Scientist: What surface does this antibody Fv cover on its target, the glucose PTS transporter subunit EIIB from Trueperella?

The target sequence is MDLDELLAAVGGAENVRKVDMALARIRVGVVDKDLVDKPRLERMGAIGVVVQRRAVQLIFGPEAEQIGMDLARRLFGEPEE

The starting design is VH: EVKLHQSGAELVNPGASVKISCKAPGYTLTKYFIEWVKQRPGHGLEWIGEIHAKTGITNYNEKFKDKATFTADTSSNTAYMQLSSLTSDDSAVYYCAKTGFTYWGQGTTVTVSS VL: DIELTQSPSSMYASLGERVTITCKASQDVVSGLNWFQQKPGKSPKTLIYHVKLLADGVPSRFSGSGSGQDYSLIISSLEFEDMGIYYCLQNFEDPYTFGGGTKLELK

Modelled complex:
């Protein structure tokens, strides 16, 4: 999974409030839902994309939890350069 | 590594207001929510709420919505929390933190005189 | 509001001991469970975020585990510098809430 592309597709780091993951699902809390690029997420392999007022639910197969943890580490583990 | 730097201690009269500042990571305030947290002596930690500096969007803990007001100034890379109508219950150490709570400011002690 | 109940509220442990501190949530917090250490007069220091991710500069003797409503912070071999108060935090749903703390003291 290309984390840079995933981050861009959810509107970039400044659009992300929080990330939650379990099993096959990632929930990305977003500031502005209109910055979420649903077609791009689908091309990246998301089985389902549900854009909500303040979140996007992403259904990825069995790798979803690891993808979500990697995204959380990228966003919250250390400051960007 | 970027660190959060808060304004200094405040000694204030009941009924007054105080404004606490928090300088966020250098030149990138717009990348983060800034979280605000209260700690009273002998009590735990309480989340007050957060502000997204670029958009001005705020999320308040309902308990503090009439006490705290968040603002941000992206040109000075600073977030602010104003506490109003101060009482002895507002005497506490107040922290700012980066979104995700992975980095914290040093704290600002507010003492409301009796 | 999601309540976080930490156990024990305080404890004594010996150097080199394995220490386990628990945090029970009133509902499932999924991956939104974090751990902090606070020493007297200092700000909280982040240890663990998203259940098990180690914060930068945190020694590998610290680890986190759990899912659903039940989470643990583990110190595999206690060192003198580990004395302090440990808090859990859930940032899954608003309002974000903290546990009441666990004071860890040298036996």

Colleague: It covers a strand bearing target R17, K18, D20 and M21, nearby E14, V31 and R27, and a helix face running from M69 to F76. Numbering is sequential along each chain, not by an antibody scheme. All structures and binding effects here are computed, not measured.

Scientist: What happens with heavy-chain K31->R and H52->M together?

Colleague: K31 grazes target A13 and E14, while H52 hydrogen-bonds to the E14 backbone and rests on V31. Predicted affinity is essentially unchanged, so the starting design remains the incumbent, the best so far. R31 is just as peripheral, and M52 lies against E14 without the hydrogen bond. Heavy-chain I57 now meets target V31, perhaps compensating.

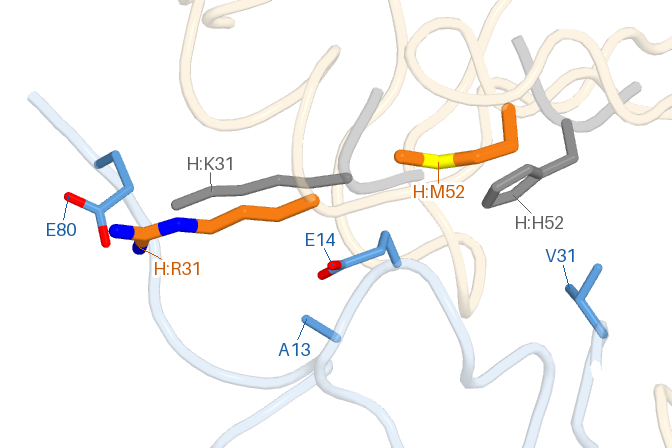
Heavy-chain K31->R and H52->M near target A13, E14 and V31, with old side chains gray, new ones orange and target residues blue. Here and below, any dashes link polar atoms that lie close in one sampled model; the text follows the consensus of the predictions, so the two can differ.

Scientist: And heavy-chain K31->R with H52->D, replacing the same contacts?

Colleague: The modelled interface deteriorates sharply, and no reliable pose emerges. Since R31 is tolerated alongside methionine, suspicion falls on the aspartate, which would put negative charge near target E14.

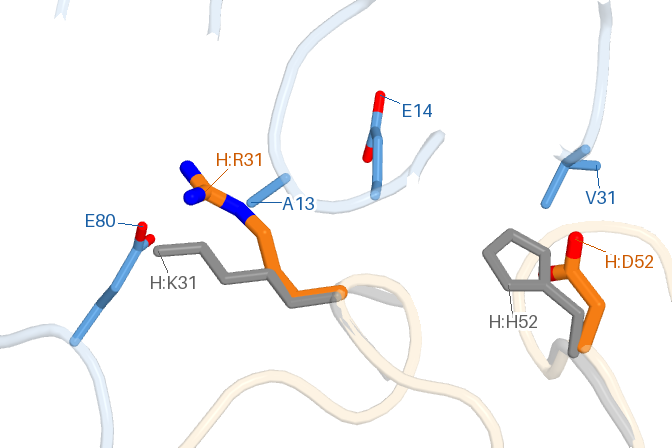
Heavy-chain K31->R and H52->D, overlaid on the earlier pose, near target E14 and V31.

Scientist: Light-chain V51 has no lasting contact with the target. What does V51->T do?

Colleague: It is strongly disfavored by the calculation, and the binder's placement becomes uncertain. Contacts don't explain this, though a polar group might unsettle CDR-L2, whose neighboring residues touch the target helix.

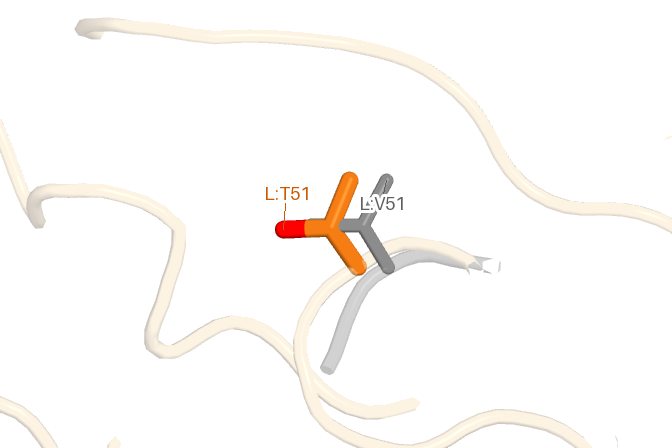
Light-chain V51->T, with no target residue close enough to draw.

Scientist: How about heavy-chain K31->Y with light-chain N91->D?

Colleague: K31 skims target A13 and E14, and N91 only brushes K18. Predicted affinity decreases steeply, with no dependable pose. Such faint contacts offer little explanation, and either edit could be responsible.

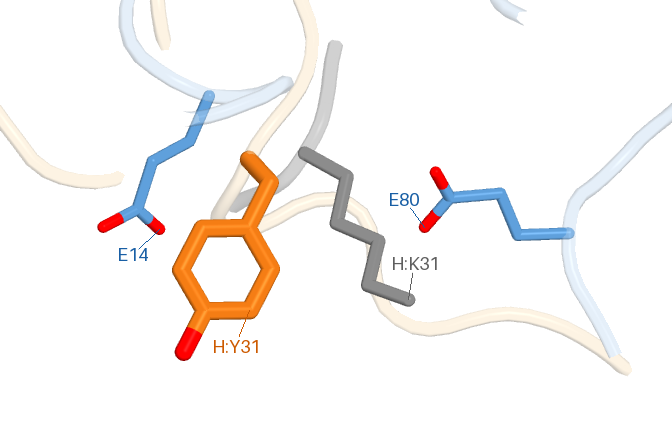
Heavy-chain K31->Y, overlaid on the earlier pose, near target E14 and E80.

Scientist: Light-chain Y49 is a framework residue lying against target R73, F76 and G77. What about Y49->V?

Colleague: That is predicted to diminish binding greatly, and the complex has no settled arrangement. Valine is probably too short to cover the end of the helix as a broad aromatic ring does.

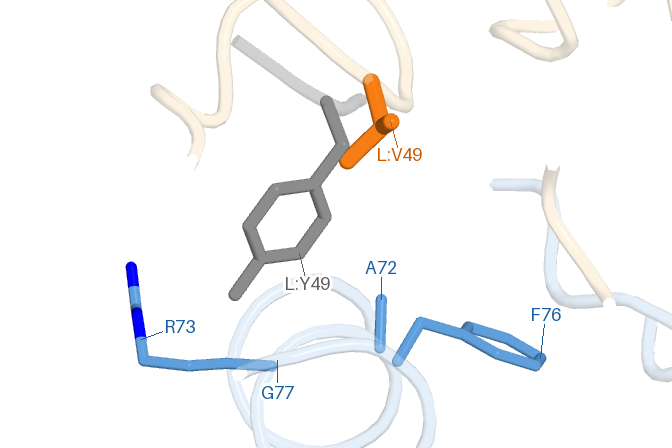
Light-chain Y49->V beside target A72, R73, F76 and G77.

Scientist: Suppose heavy-chain H52->L comes alone, replacing the histidine that touches target E14 and V31.

Colleague: The modelled interface deteriorates badly, leaving no trustworthy pose. Leucine cannot make the hydrogen bond, but neither can the tolerated methionine. Shape may matter, since leucine is branched and less adaptable.

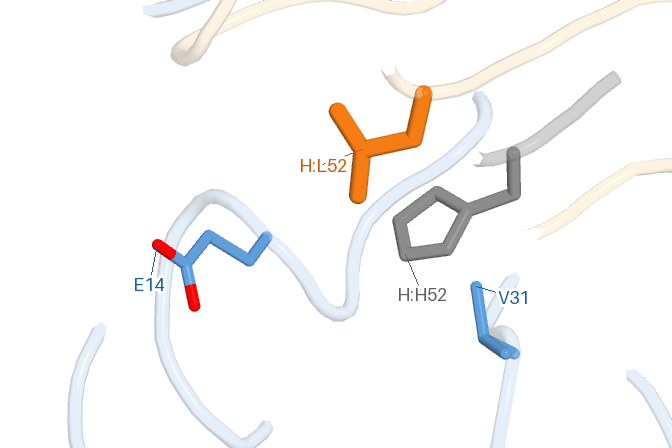
Heavy-chain H52->L beside target E14 and V31.

Scientist: What about heavy-chain T102->K with light-chain S31->E?

Colleague: T102 touches target F76 and hydrogen-bonds to its backbone, and S31 does likewise with M21. The calculation heavily disfavors the pair and yields no clear pose. Both edits put long, charged side chains where small hydroxyl-bearing ones sit close to the target backbone, so either might disrupt the fit.

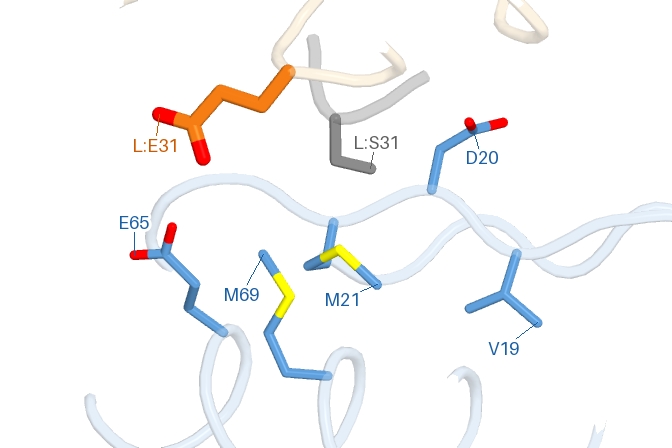
Light-chain S31->E, overlaid on the earlier pose, near target D20, M21 and E65.

Scientist: And light-chain L53->I with Y96->S?

Colleague: L53 rests on target M69, and Y96 hydrogen-bonds to R17. Predicted affinity decreases dramatically, and the docking is unresolved. Serine probably cannot reach R17, while isoleucine branches closer to the backbone than leucine. Their effects can't be separated.

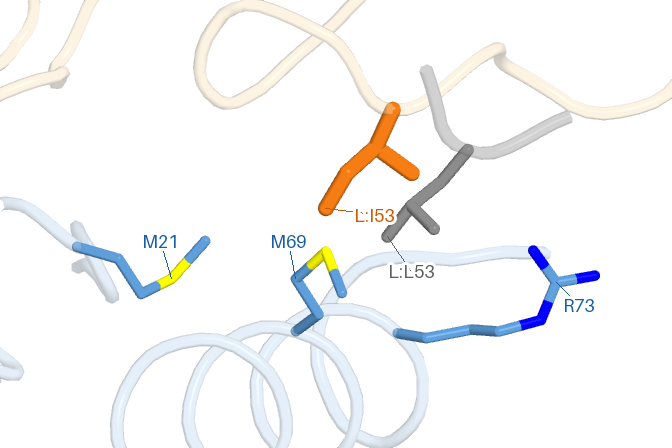
Light-chain L53->I near target M21, M69 and R73.

Scientist: How does heavy-chain H52->N fare with light-chain S31->T?

Colleague: H52 bonds to the backbone of target E14, and S31 to that of M21. Together the edits are predicted to diminish binding severely, with no convincing pose. Asparagine may fill the histidine's space poorly, but this design alone cannot assign blame.

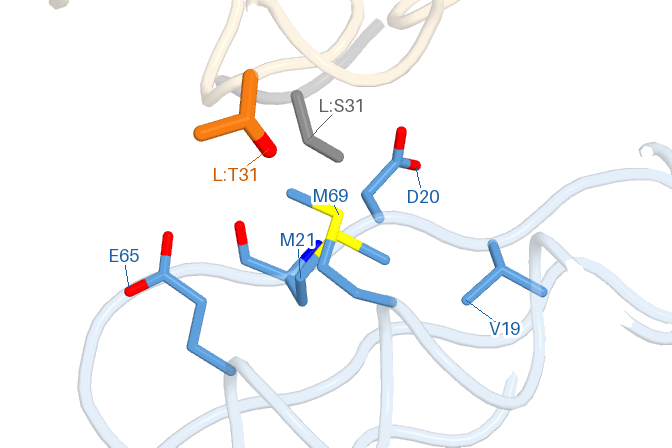
Light-chain S31->T, overlaid on the earlier pose, near target V19, D20 and M21.

Scientist: What comes of heavy-chain Y103->F with light-chain V30->G?

Colleague: Y103 lies against target E78 and P79, and V30 grazes D20, M21 and A22. The modelled interface improves, and this design becomes the incumbent with both edits. F103 keeps the tyrosine's contacts, while G30 only skims M21. Light-chain S31 gains a backbone-to-backbone hydrogen bond with target M21, light-chain N91 gains a backbone hydrogen bond to K18, and light-chain F92 reaches A22. Heavy-chain T99 and light-chain H50 lose their bonds to the target backbone. Glycine may let CDR-L1 settle against the strand, though neither edit is tested alone.

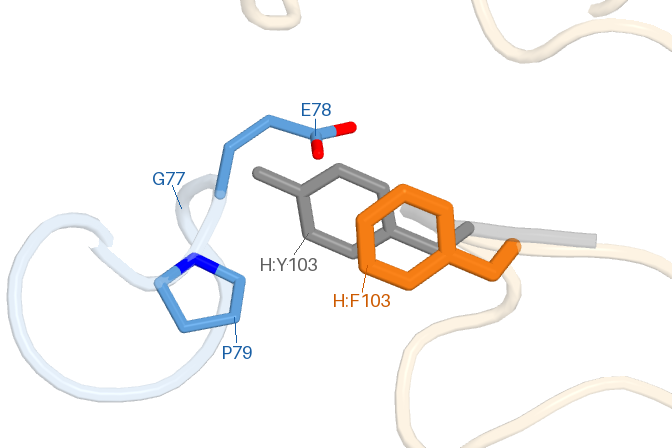
Heavy-chain Y103->F beside target G77, E78 and P79.

Scientist: In that incumbent, light-chain S31 holds target M21 through both backbone and side chain. What does S31->A do?

Colleague: Predicted affinity decreases. Alanine still touches M21, but the hydrogen bonds to it vanish, as do the links from light-chain N91 to target K18 and light-chain E93 to R27. Light-chain H50 regains its bond to target V19, evidently not enough. The hydroxyl seems to help align the light chain along the strand.

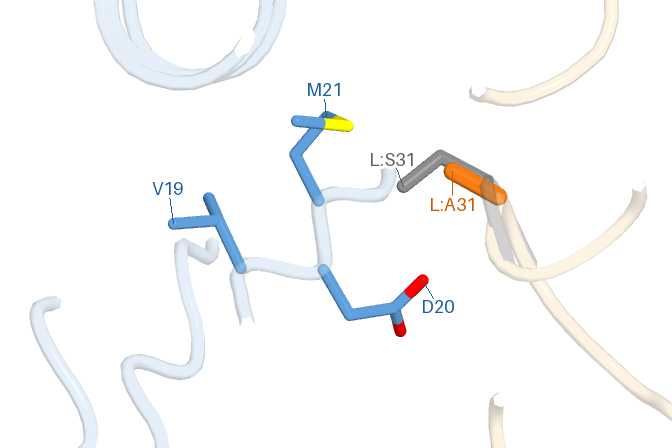
Light-chain S31->A beside target V19, D20 and M21.

Scientist: And heavy-chain F33->M with light-chain Y96->R?

Colleague: F33 sits against target R17 and V31, while Y96 touches R17 and hydrogen-bonds to it. This design is disfavored by the calculation. M33 keeps only the R17 contact, and R96 brings positive charge close to target R17 and K18, where repulsion is plausible.

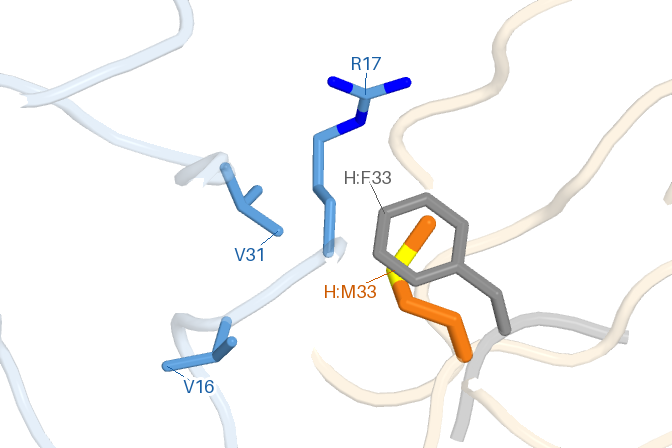
Heavy-chain F33->M, from the paired design, near target V16, R17 and V31.

Scientist: What if heavy-chain F33->M comes alone, changing just the ring against target R17 and V31?

Colleague: The modelled interface deteriorates here too. Methionine again misses V31, and target R17 loses its salt bridge to light-chain D94 and its hydrogen bond to light-chain Y96, although heavy-chain E50 picks up target R54. The flat ring probably holds R17 in place for its partners. This edit is unfavorable by itself, so the cost of Y96->R stays uncertain.

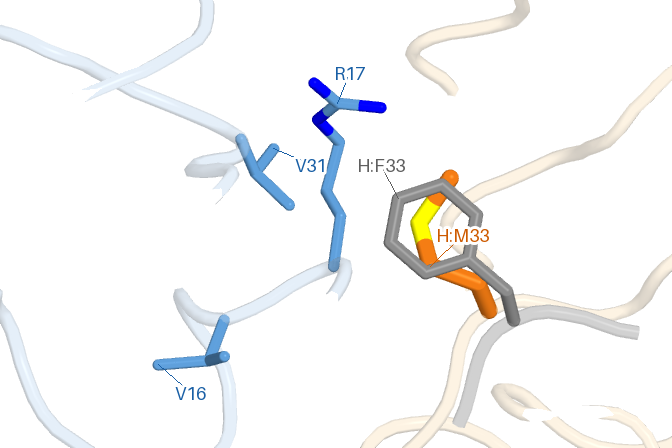
Heavy-chain F33->M alone, near target V16, R17 and V31.

Scientist: Light-chain Y49 now rests on target F76 and G77. How does Y49->E do?

Colleague: Predicted affinity decreases sharply, and no credible pose remains. Glutamate might seem a partner for nearby target R73, but it places charge on a largely nonpolar patch. As with valine, losing the ring is the likely problem.

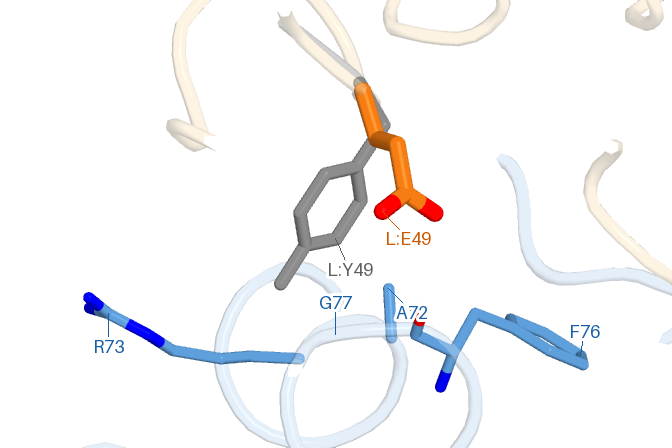
Light-chain Y49->E beside target R73, F76 and G77.

Scientist: What about light-chain S31->N with F92->S?

Colleague: S31 bonds to target M21. F92 covers D20, A22 and R27, and makes backbone hydrogen bonds to K18 and R27. The pair is strongly disfavored by the calculation, with the binder's position left in doubt. Serine would give up the ring's broad coverage, and asparagine may fit poorly beside M21. Either could account for it.

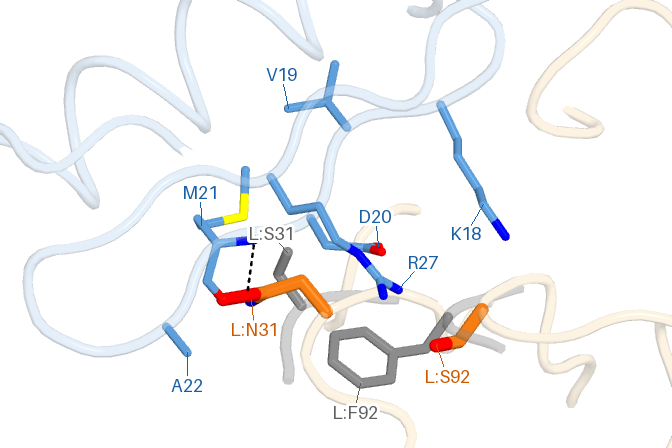
Light-chain S31->N and F92->S near target K18, D20, M21, A22 and R27.

Scientist: And light-chain L53->Y with F92->H?

Colleague: L53 lies on target M69 and R73, and F92 spans D20, A22 and R27. These edits are predicted to diminish binding greatly, again without a reliable pose. Tyrosine may crowd the helix, and histidine is smaller and more polar than phenylalanine, but neither effect is isolated.

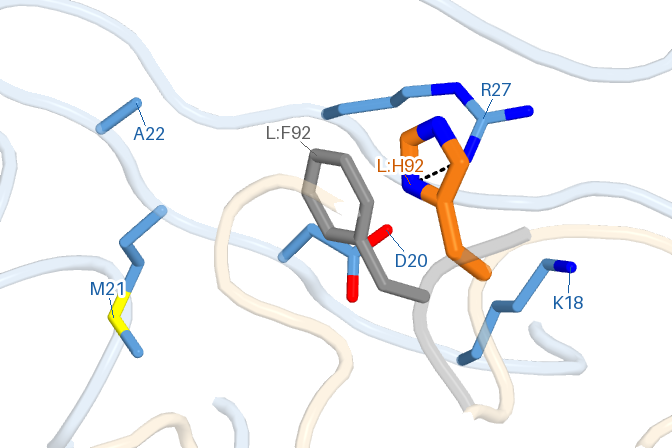
Light-chain F92->H near target D20, A22 and R27.

Scientist: Light-chain L33 makes no consistent target contact. What does L33->F do?

Colleague: It is predicted to boost binding, and it joins the incumbent. F33 has no regular target contact either, so the interface doesn't explain the gain. The larger side chain might support the light-chain loops from beneath.

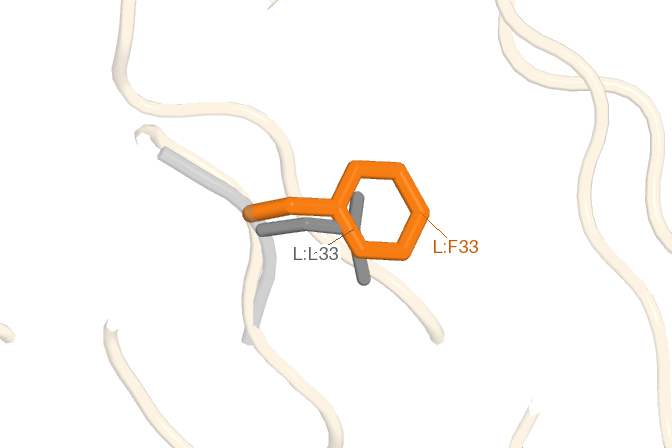
Light-chain L33->F, with no target residue near enough to draw.

Scientist: How about heavy-chain F103->Y with light-chain S31->T?

Colleague: F103 touches target P79, and S31 rests on M21 and hydrogen-bonds to it. Predicted affinity increases, making this the incumbent. The restored Y103 only grazes P79, while T31 keeps serine's bonds to M21. Its extra methyl may snug the fit, though the credit can't be divided. Threonine is evidently acceptable here, so its earlier poor showing may reflect heavy-chain H52->N or the different surrounding residues.

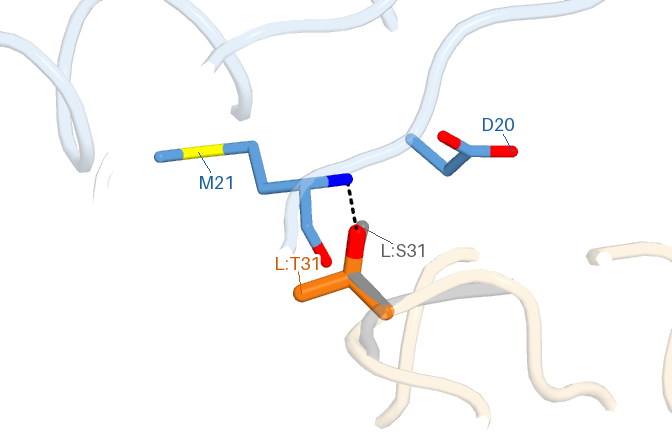
Light-chain S31->T beside target D20 and M21.

Scientist: Which design is best overall?

Colleague: That one. It carries light-chain V30->G, S31->T and L33->F, with the heavy chain back to its starting sequence. Its modelled interface improves greatly over the start and is predicted with confidence.

The final design is VH: EVKLHQSGAELVNPGASVKISCKAPGYTLTKYFIEWVKQRPGHGLEWIGEIHAKTGITNYNEKFKDKATFTADTSSNTAYMQLSSLTSDDSAVYYCAKTGFTYWGQGTTVTVSS VL: DIELTQSPSSMYASLGERVTITCKASQDVGTGFNWFQQKPGKSPKTLIYHVKLLADGVPSRFSGSGSGQDYSLIISSLEFEDMGIYYCLQNFEDPYTFGGGTKLELK

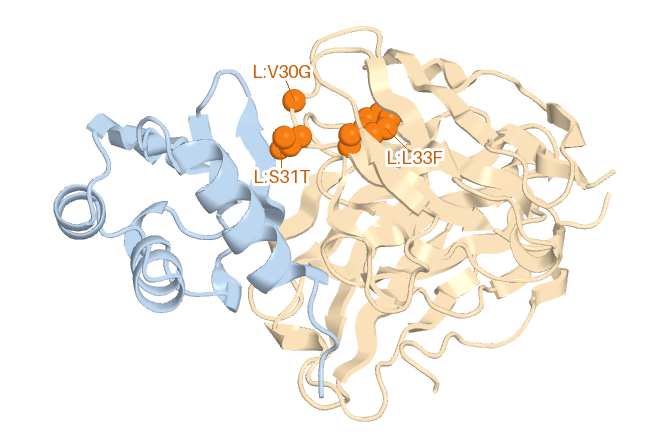
The whole final complex, with the target pale blue, the binder pale orange and side chains that differ from the start as orange spheres.

Scientist: So what does this target want from a binder?

Colleague: The predictions favor an aromatic and acidic cradle for target R17, formed by heavy-chain F33 and E50 with light-chain D94 and Y96. Along the strand, they favor a small hydroxyl-bearing residue at light-chain 31 to bond with target M21, and they retain light-chain F92 over D20, A22 and R27. The helix is covered by the ring of light-chain Y49 and the nonpolar light-chain L53, with heavy-chain T102 against target F76. Near target E14, heavy-chain H52 suits, and methionine is the only replacement seen to be tolerated. Behind these contacts, phenylalanine is favored at light-chain 33, and glycine at light-chain 30 accompanies a predicted gain.

The calculations argue against removing the rings at heavy-chain 33 and light-chain 49, dropping the hydroxyl at light-chain 31, or putting leucine or aspartate at heavy-chain 52. Positive charge beside target R17 is suspect, though untested alone. Even a residue away from the target, such as light-chain V51, can be costly to change in these predictions.